Side-chain changes in a nanobody directed at a Bacillales group-specific protein

The target was a group-specific protein from Bacillales, or possibly one domain of it: MIPANIKVQIDEKALKQYIHEQLEQQIQHECLLVDVIKLAILLSMSQRFIEEEFLQDPRVRQFEVRKNKKRWYWYKETTEVIKQIIEDEWNK

The starting nanobody, numbered sequentially along its chain, was: EVQLVESGGGLVQAGGSLGLSCSASGLISNSNIMGWYRQAPGKQREFVARINSGGYPYYADTVKGRFTISRDNAKNTVYLQMNSLKPEDTAVYYCSSLLPTGTYYWGQGTLVTVSS

Computed backbone of the complex, before any changes:
């Protein structure tokens, strides 16, 4: 039986750490699919540029999924191949 | 302060071939998309071909199989080889560069005339 006069103390540092961990776990949830708008945001590039630089390239286009006239890309595979293209071709 | 300068335009007979080149100077990097557009008198400027930074080409349906785009990143130059030319290919041809920001730069244009 807990006495009624027990004060609840909240450790401010522990609460901030818990909130930080929860936010980091939510941020680490990867999308399965991304559309062109999200992909442009992820790359910090214009939609027109990524369309012409990456999305017509067969190495990237193989991961395209179409539904209702909208284009989607497998997030992990598309970002990995785009990273490889940039590493191989932009830094040389 | 980006400059694109086309060369290679001229008069050619139908069925003939002509090669265009475009030299880039200024703040153009290997990450730019290079391309060619054309504009016939009284018509809108239309896409012809583009080539991404890695050399992957893309063509308008009207030129596919006849035109070939290529680039030499060491020289900051893009080329358009035009074969089996038709009178309908007569136009001013413009070189273009597209930056990751979405900004386009354009050359002054070079006239290609295909006579029948």

Nothing was measured experimentally; all structures and effects on binding were computed.

The first step was S31N/P100I. In CDR1, S31 had rested on target W90; in CDR3, P100 had lain against target F49 and shared a backbone hydrogen bond with target S46. The predicted interaction suffered. The variant could not be placed reliably, leaving the responsible change unclear.

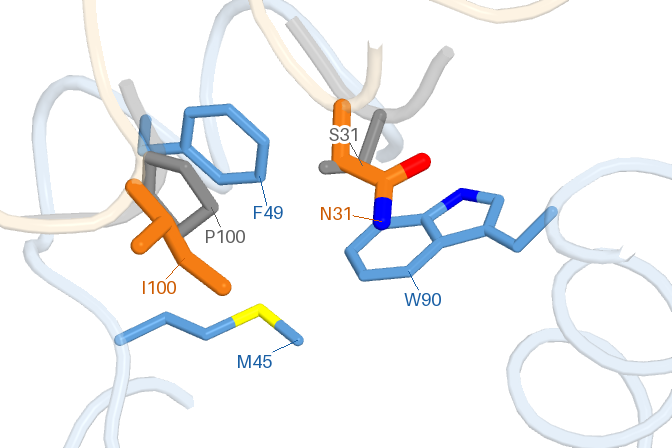
S31N/P100I near target M45, F49 and W90, with old side chains in gray, new ones in orange and target residues in blue. Dashes in these pictures mark polar contacts in a single prediction; only those that persist from model to model count as bonds in the text.

T103P altered a CDR3 residue with no persistent target contact. Predicted binding worsened, and no dependable complex emerged. Proline restricts the backbone and removes its amide hydrogen, which may have disturbed the loop.

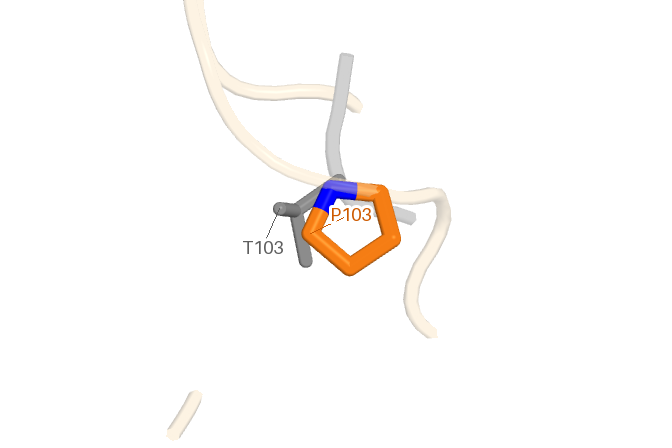
T103P, with no target residue near enough to be drawn.

Y56W replaced a CDR2 tyrosine lying across target Q56, D57 and P58. The nanobody became neither a tighter nor a weaker binder in the prediction, and the parent sequence was retained. Tryptophan kept only the P58 contact, suggesting that a larger ring offered little here.

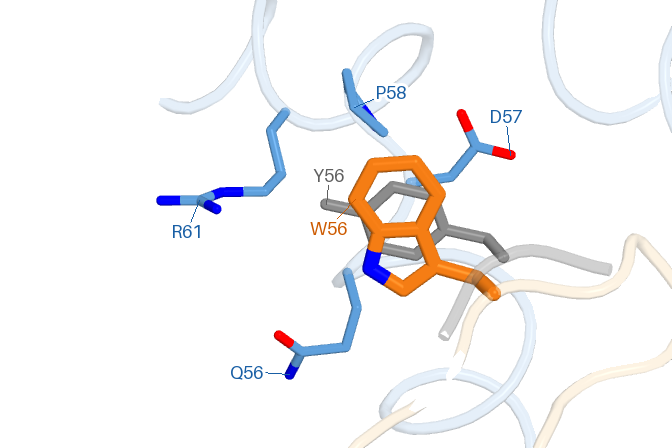
Y56W beside target Q56, D57, P58 and R61.

Y58D/Y104W changed a CDR2 tyrosine that grazed target Q56 and a CDR3 tyrosine resting on target R48. The modelled interaction suffered. With no trustworthy placement of the variant, the effects of the added charge and the larger ring could not be distinguished.

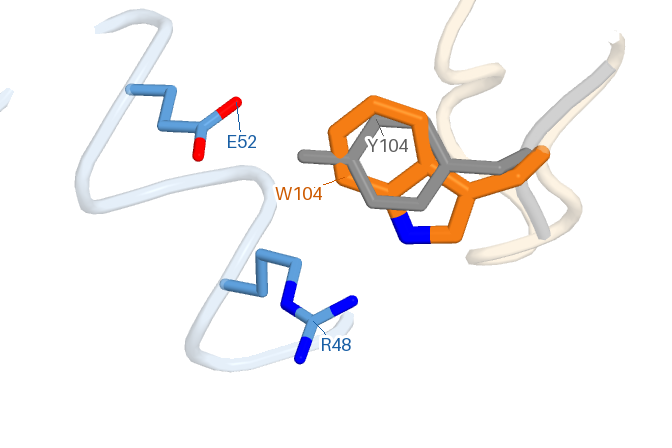
Y104W near target R48 and E52, with the variant overlaid on the parent's pose.

G54W added a side chain where CDR2 had only brushed target E89. Predicted binding improved greatly, and the variant became the parent sequence. The tryptophan lay against target E53, F54, D57, I85 and E89, although binder S31 lost its contact with target W90. The indole probably covered surface that glycine had left bare, joining two hydrophobic residues and the aliphatic parts of their acidic neighbours.

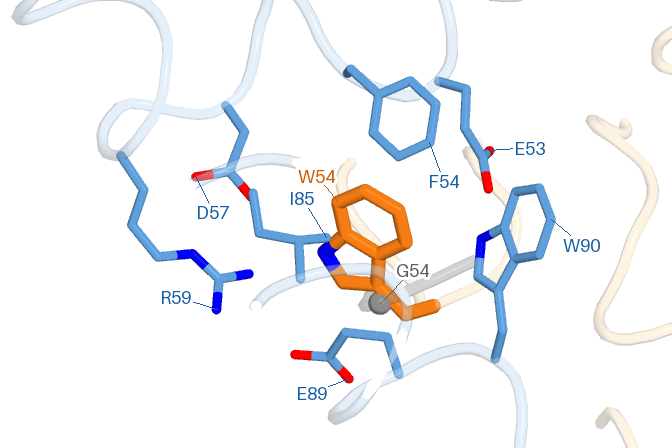
G54W among target E53, F54, D57, I85 and E89.

I33R replaced a CDR1 isoleucine nestled against target F49, E52 and E53. The nanobody became a weaker binder in the model. Arginine formed a salt bridge with E52 but lost the other two contacts, so the charge pair apparently did not repay the lost packing.

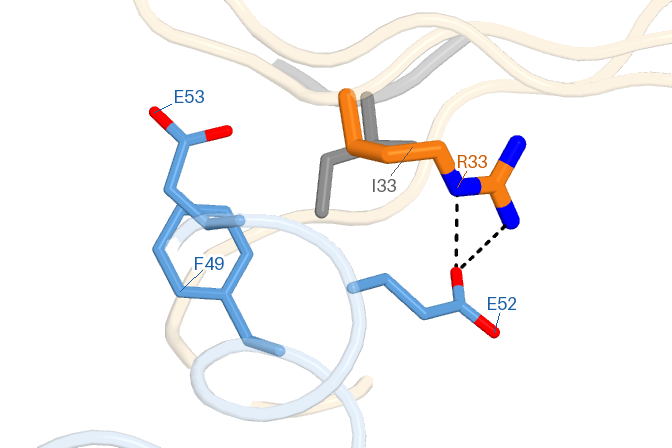
I33R beside target F49, E52 and E53.

N52L changed a CDR2 asparagine that touched target E53 and hydrogen-bonded to its backbone. The predicted interaction suffered severely. Leucine still touched E53 but could not supply that bond. Binder S53 also lost its backbone bond to E53, and binder W54 withdrew from target E53 and F54. Despite new contacts from binder Y58, L98 and P100, the asparagine seemed necessary to seat CDR2.

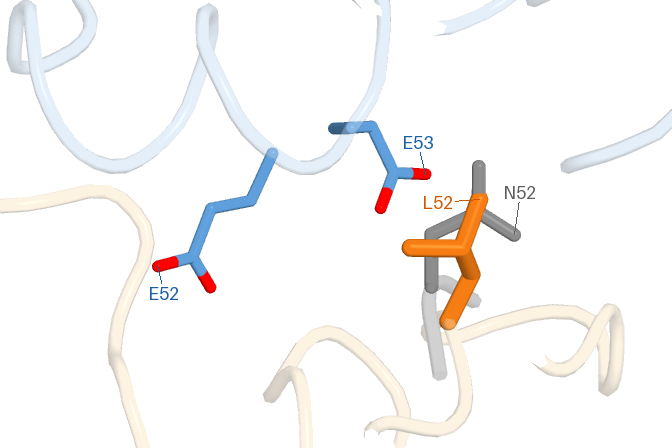
N52L beside target E52 and E53.

S31N/Y104E changed two residues that by then made only glancing contacts, S31 with target F49 and Y104 with target R48 and E52. Computed binding improved, and both changes entered the parent sequence. N31 rested on target W90, and E104 formed a salt bridge with R48. Hydrogen bonds also appeared from binder framework residue Y37 to R48 and from binder S53 to W90. Charge complementarity was a plausible contributor, but neither change was tested alone.

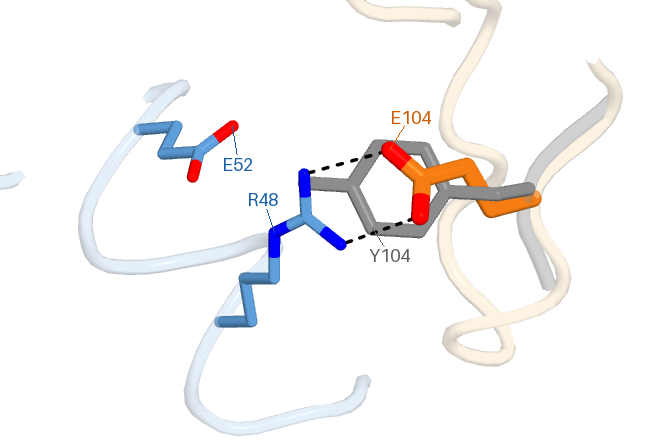
Y104E near target R48 and E52.

S53Y/Y56H altered CDR2, where S53 had hydrogen-bonded to target E53 and W90, and Y56 had covered target D57 and P58. The nanobody became a much weaker predicted binder. Y53 held no lasting contact, and H56 merely grazed target E89. Binder W54 gained target W90 but lost E53, binder N52 lost its bond to E53, and binder R50 lost its salt bridge with target E52. Tyrosine may have been too large for the serine's site, although histidine could have shared the blame.

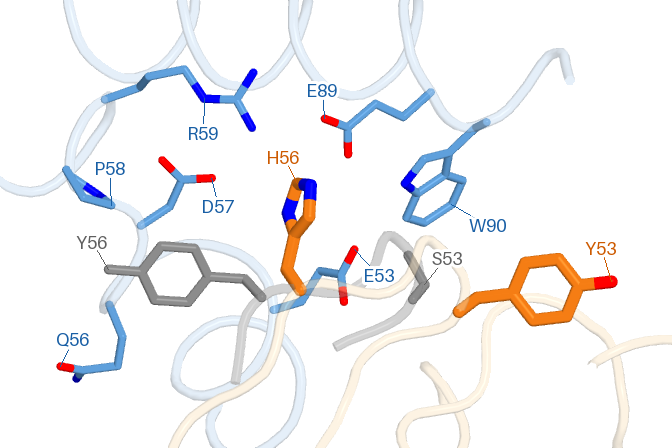
S53Y/Y56H near target E53, D57, P58, E89 and W90.

T101S trimmed a CDR3 residue that only skirted target S46. The modelled interaction was essentially unaffected, and the change was not kept. Serine made the same marginal contact, suggesting that the threonine methyl group contributed little.

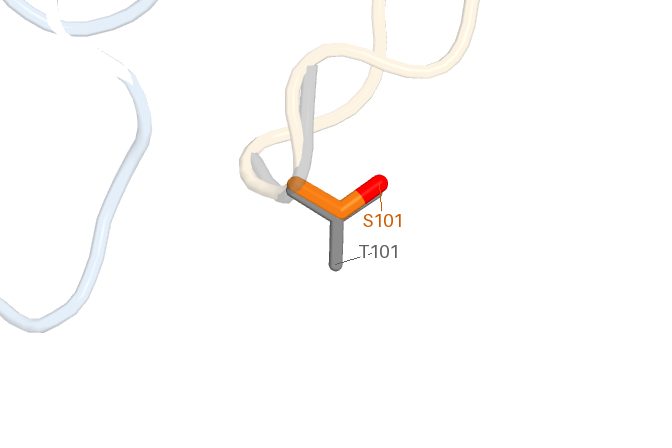
T101S, with no target residue within drawing range.

N32V/Y56M replaced a CDR1 asparagine that brushed target F49 and the tyrosine lying on target D57 and P58. Predicted binding improved, and the pair was carried into the parent sequence. V32 remained at the margin of F49, while M56 settled against target Q56 and D57. Flexible methionine may have fitted this edge better, or valine may have influenced CDR1, but the contacts did not resolve the source of the gain.

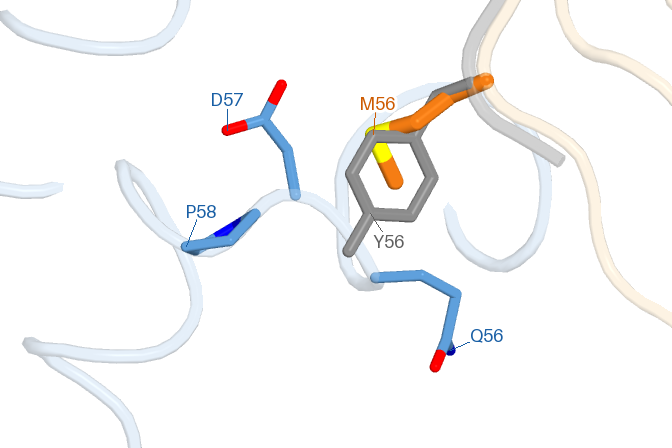
Y56M beside target Q56, D57 and P58.

P100L/G102S changed the proline that touched target F49 and bonded to the target S46 backbone, along with a glycine at the fringe of S46. The nanobody became a weaker binder in the prediction. L100 kept both interactions and added contact with target M45 and further hydrogen bonding to S46. S102 stayed peripheral, and binder W54 lost target D57. These contacts did not readily explain the decline; proline and glycine may have supported the shape of CDR3.

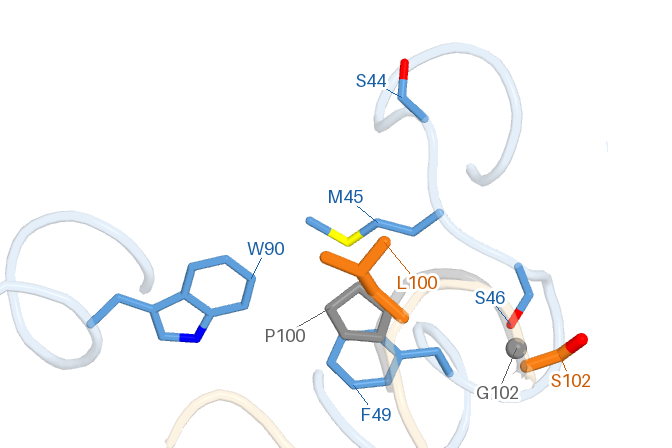
P100L/G102S near target M45, S46, F49 and W90.

N31I/W54G replaced the asparagine on target W90 and the tryptophan spanning target E53, F54, D57, I85 and E89. The computed interaction suffered. I31 still lay on W90, whereas G54 only grazed E53 and E89. Given the earlier effect of G54W alone, removal of the indole was the likelier cause.

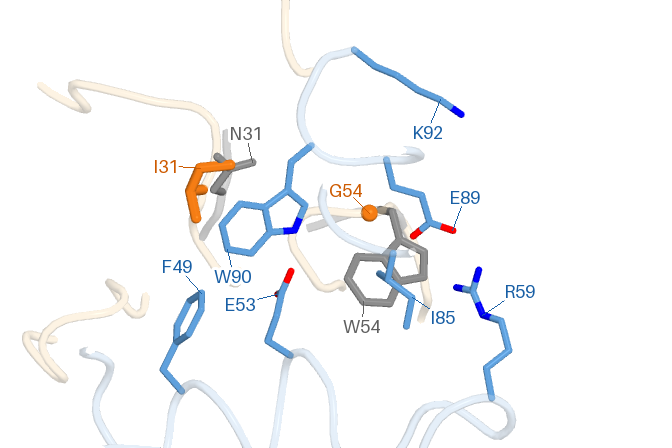
N31I/W54G near target F49, E53, I85, E89 and W90.

R50G/W54Y removed a CDR2 arginine resting on target E52 and put a smaller ring in place of the same tryptophan. Predicted binding worsened sharply, and no credible arrangement of the complex was found. Both changes reduced the surface available for packing, but whether tyrosine alone would serve remained unknown.

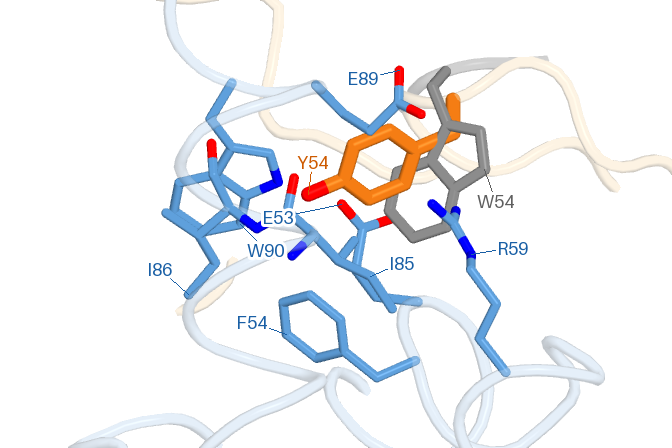
W54Y near target E53, F54, I85, E89 and W90, with the variant overlaid on the parent's pose.

I33M exchanged the isoleucine against target F49, E52 and E53 for an unbranched hydrophobic residue. The nanobody became a far weaker binder in the model. Methionine, like arginine before it, retained only E52, although binder W54 gained contact with target W90. This site therefore appeared to need isoleucine's compact, branched shape as well as its nonpolar character.

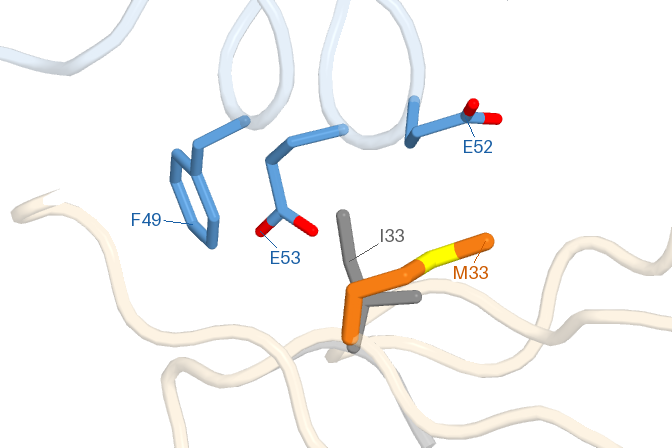
I33M beside target F49, E52 and E53.

R50I/E104T replaced the arginine on target E52 and the glutamate paired with target R48. The predicted interaction suffered heavily. I50 still touched E52 and T104 hydrogen-bonded to R48, but the salt bridge was gone. Each change removed a charge facing an opposite one, which probably mattered, although their shares could not be separated.

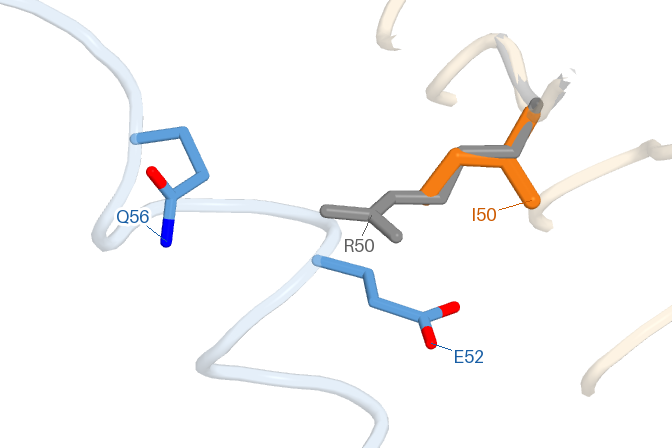
R50I near target E52 and Q56.

L98K placed a charge in CDR3 where leucine had lain against target R48 and F49. Modelled binding worsened. Lysine kept both contacts and formed a salt bridge with target E52, but its positive charge sat close to R48, which lost its hydrogen bond to binder Y37. Repulsion probably outweighed the new pairing.

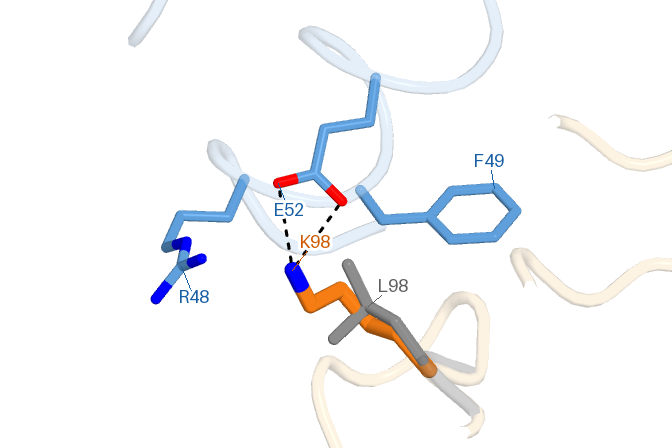
L98K among target R48, F49 and E52.

The best design overall carried S31N/N32V/G54W/Y56M/Y104E. It had a confidently modelled interface and was predicted to bind far better than the starting nanobody: EVQLVESGGGLVQAGGSLGLSCSASGLISNNVIMGWYRQAPGKQREFVARINSWGMPYYADTVKGRFTISRDNAKNTVYLQMNSLKPEDTAVYYCSSLLPTGTEYWGQGTLVTVSS

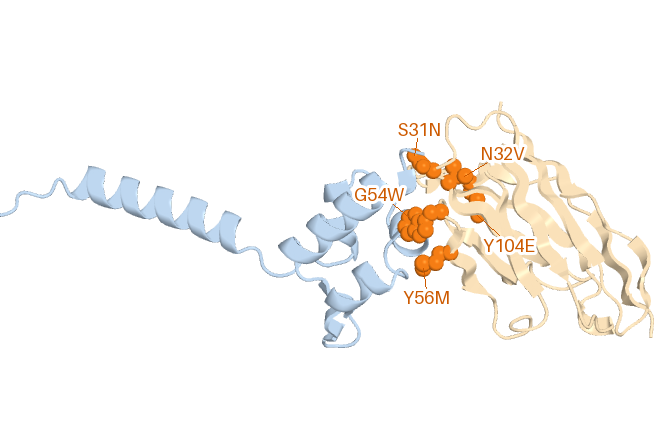
The final complex, with the target in pale blue, the binder in pale orange and side chains that differ from the start as orange spheres.

Taken together, the predictions favored a large aromatic side chain, tryptophan, at binder position 54, covering target F54, I85 and the adjacent acidic residues. They favored small hydrogen-bonding residues, binder N52 and S53, at target E53, and nonpolar packing around target F49 from binder I33, L98 and P100, with the last also bonding to the target S46 backbone.

Around this core, the preferred designs set binder E104 and Y37 against target R48, binder R50 against target E52, binder N31 on target W90, and binder M56 along target Q56 and D57. Apart from the untested Y37, these preferences rested on paired changes and were less certain. The predictions disfavored long side chains at binder position 33, loss of hydrogen bonding at 52, positive charge at 98 and proline at 103, and possibly bulk at 53. A new salt bridge to target E52 did not help when it came with lost packing or with repulsion from target R48.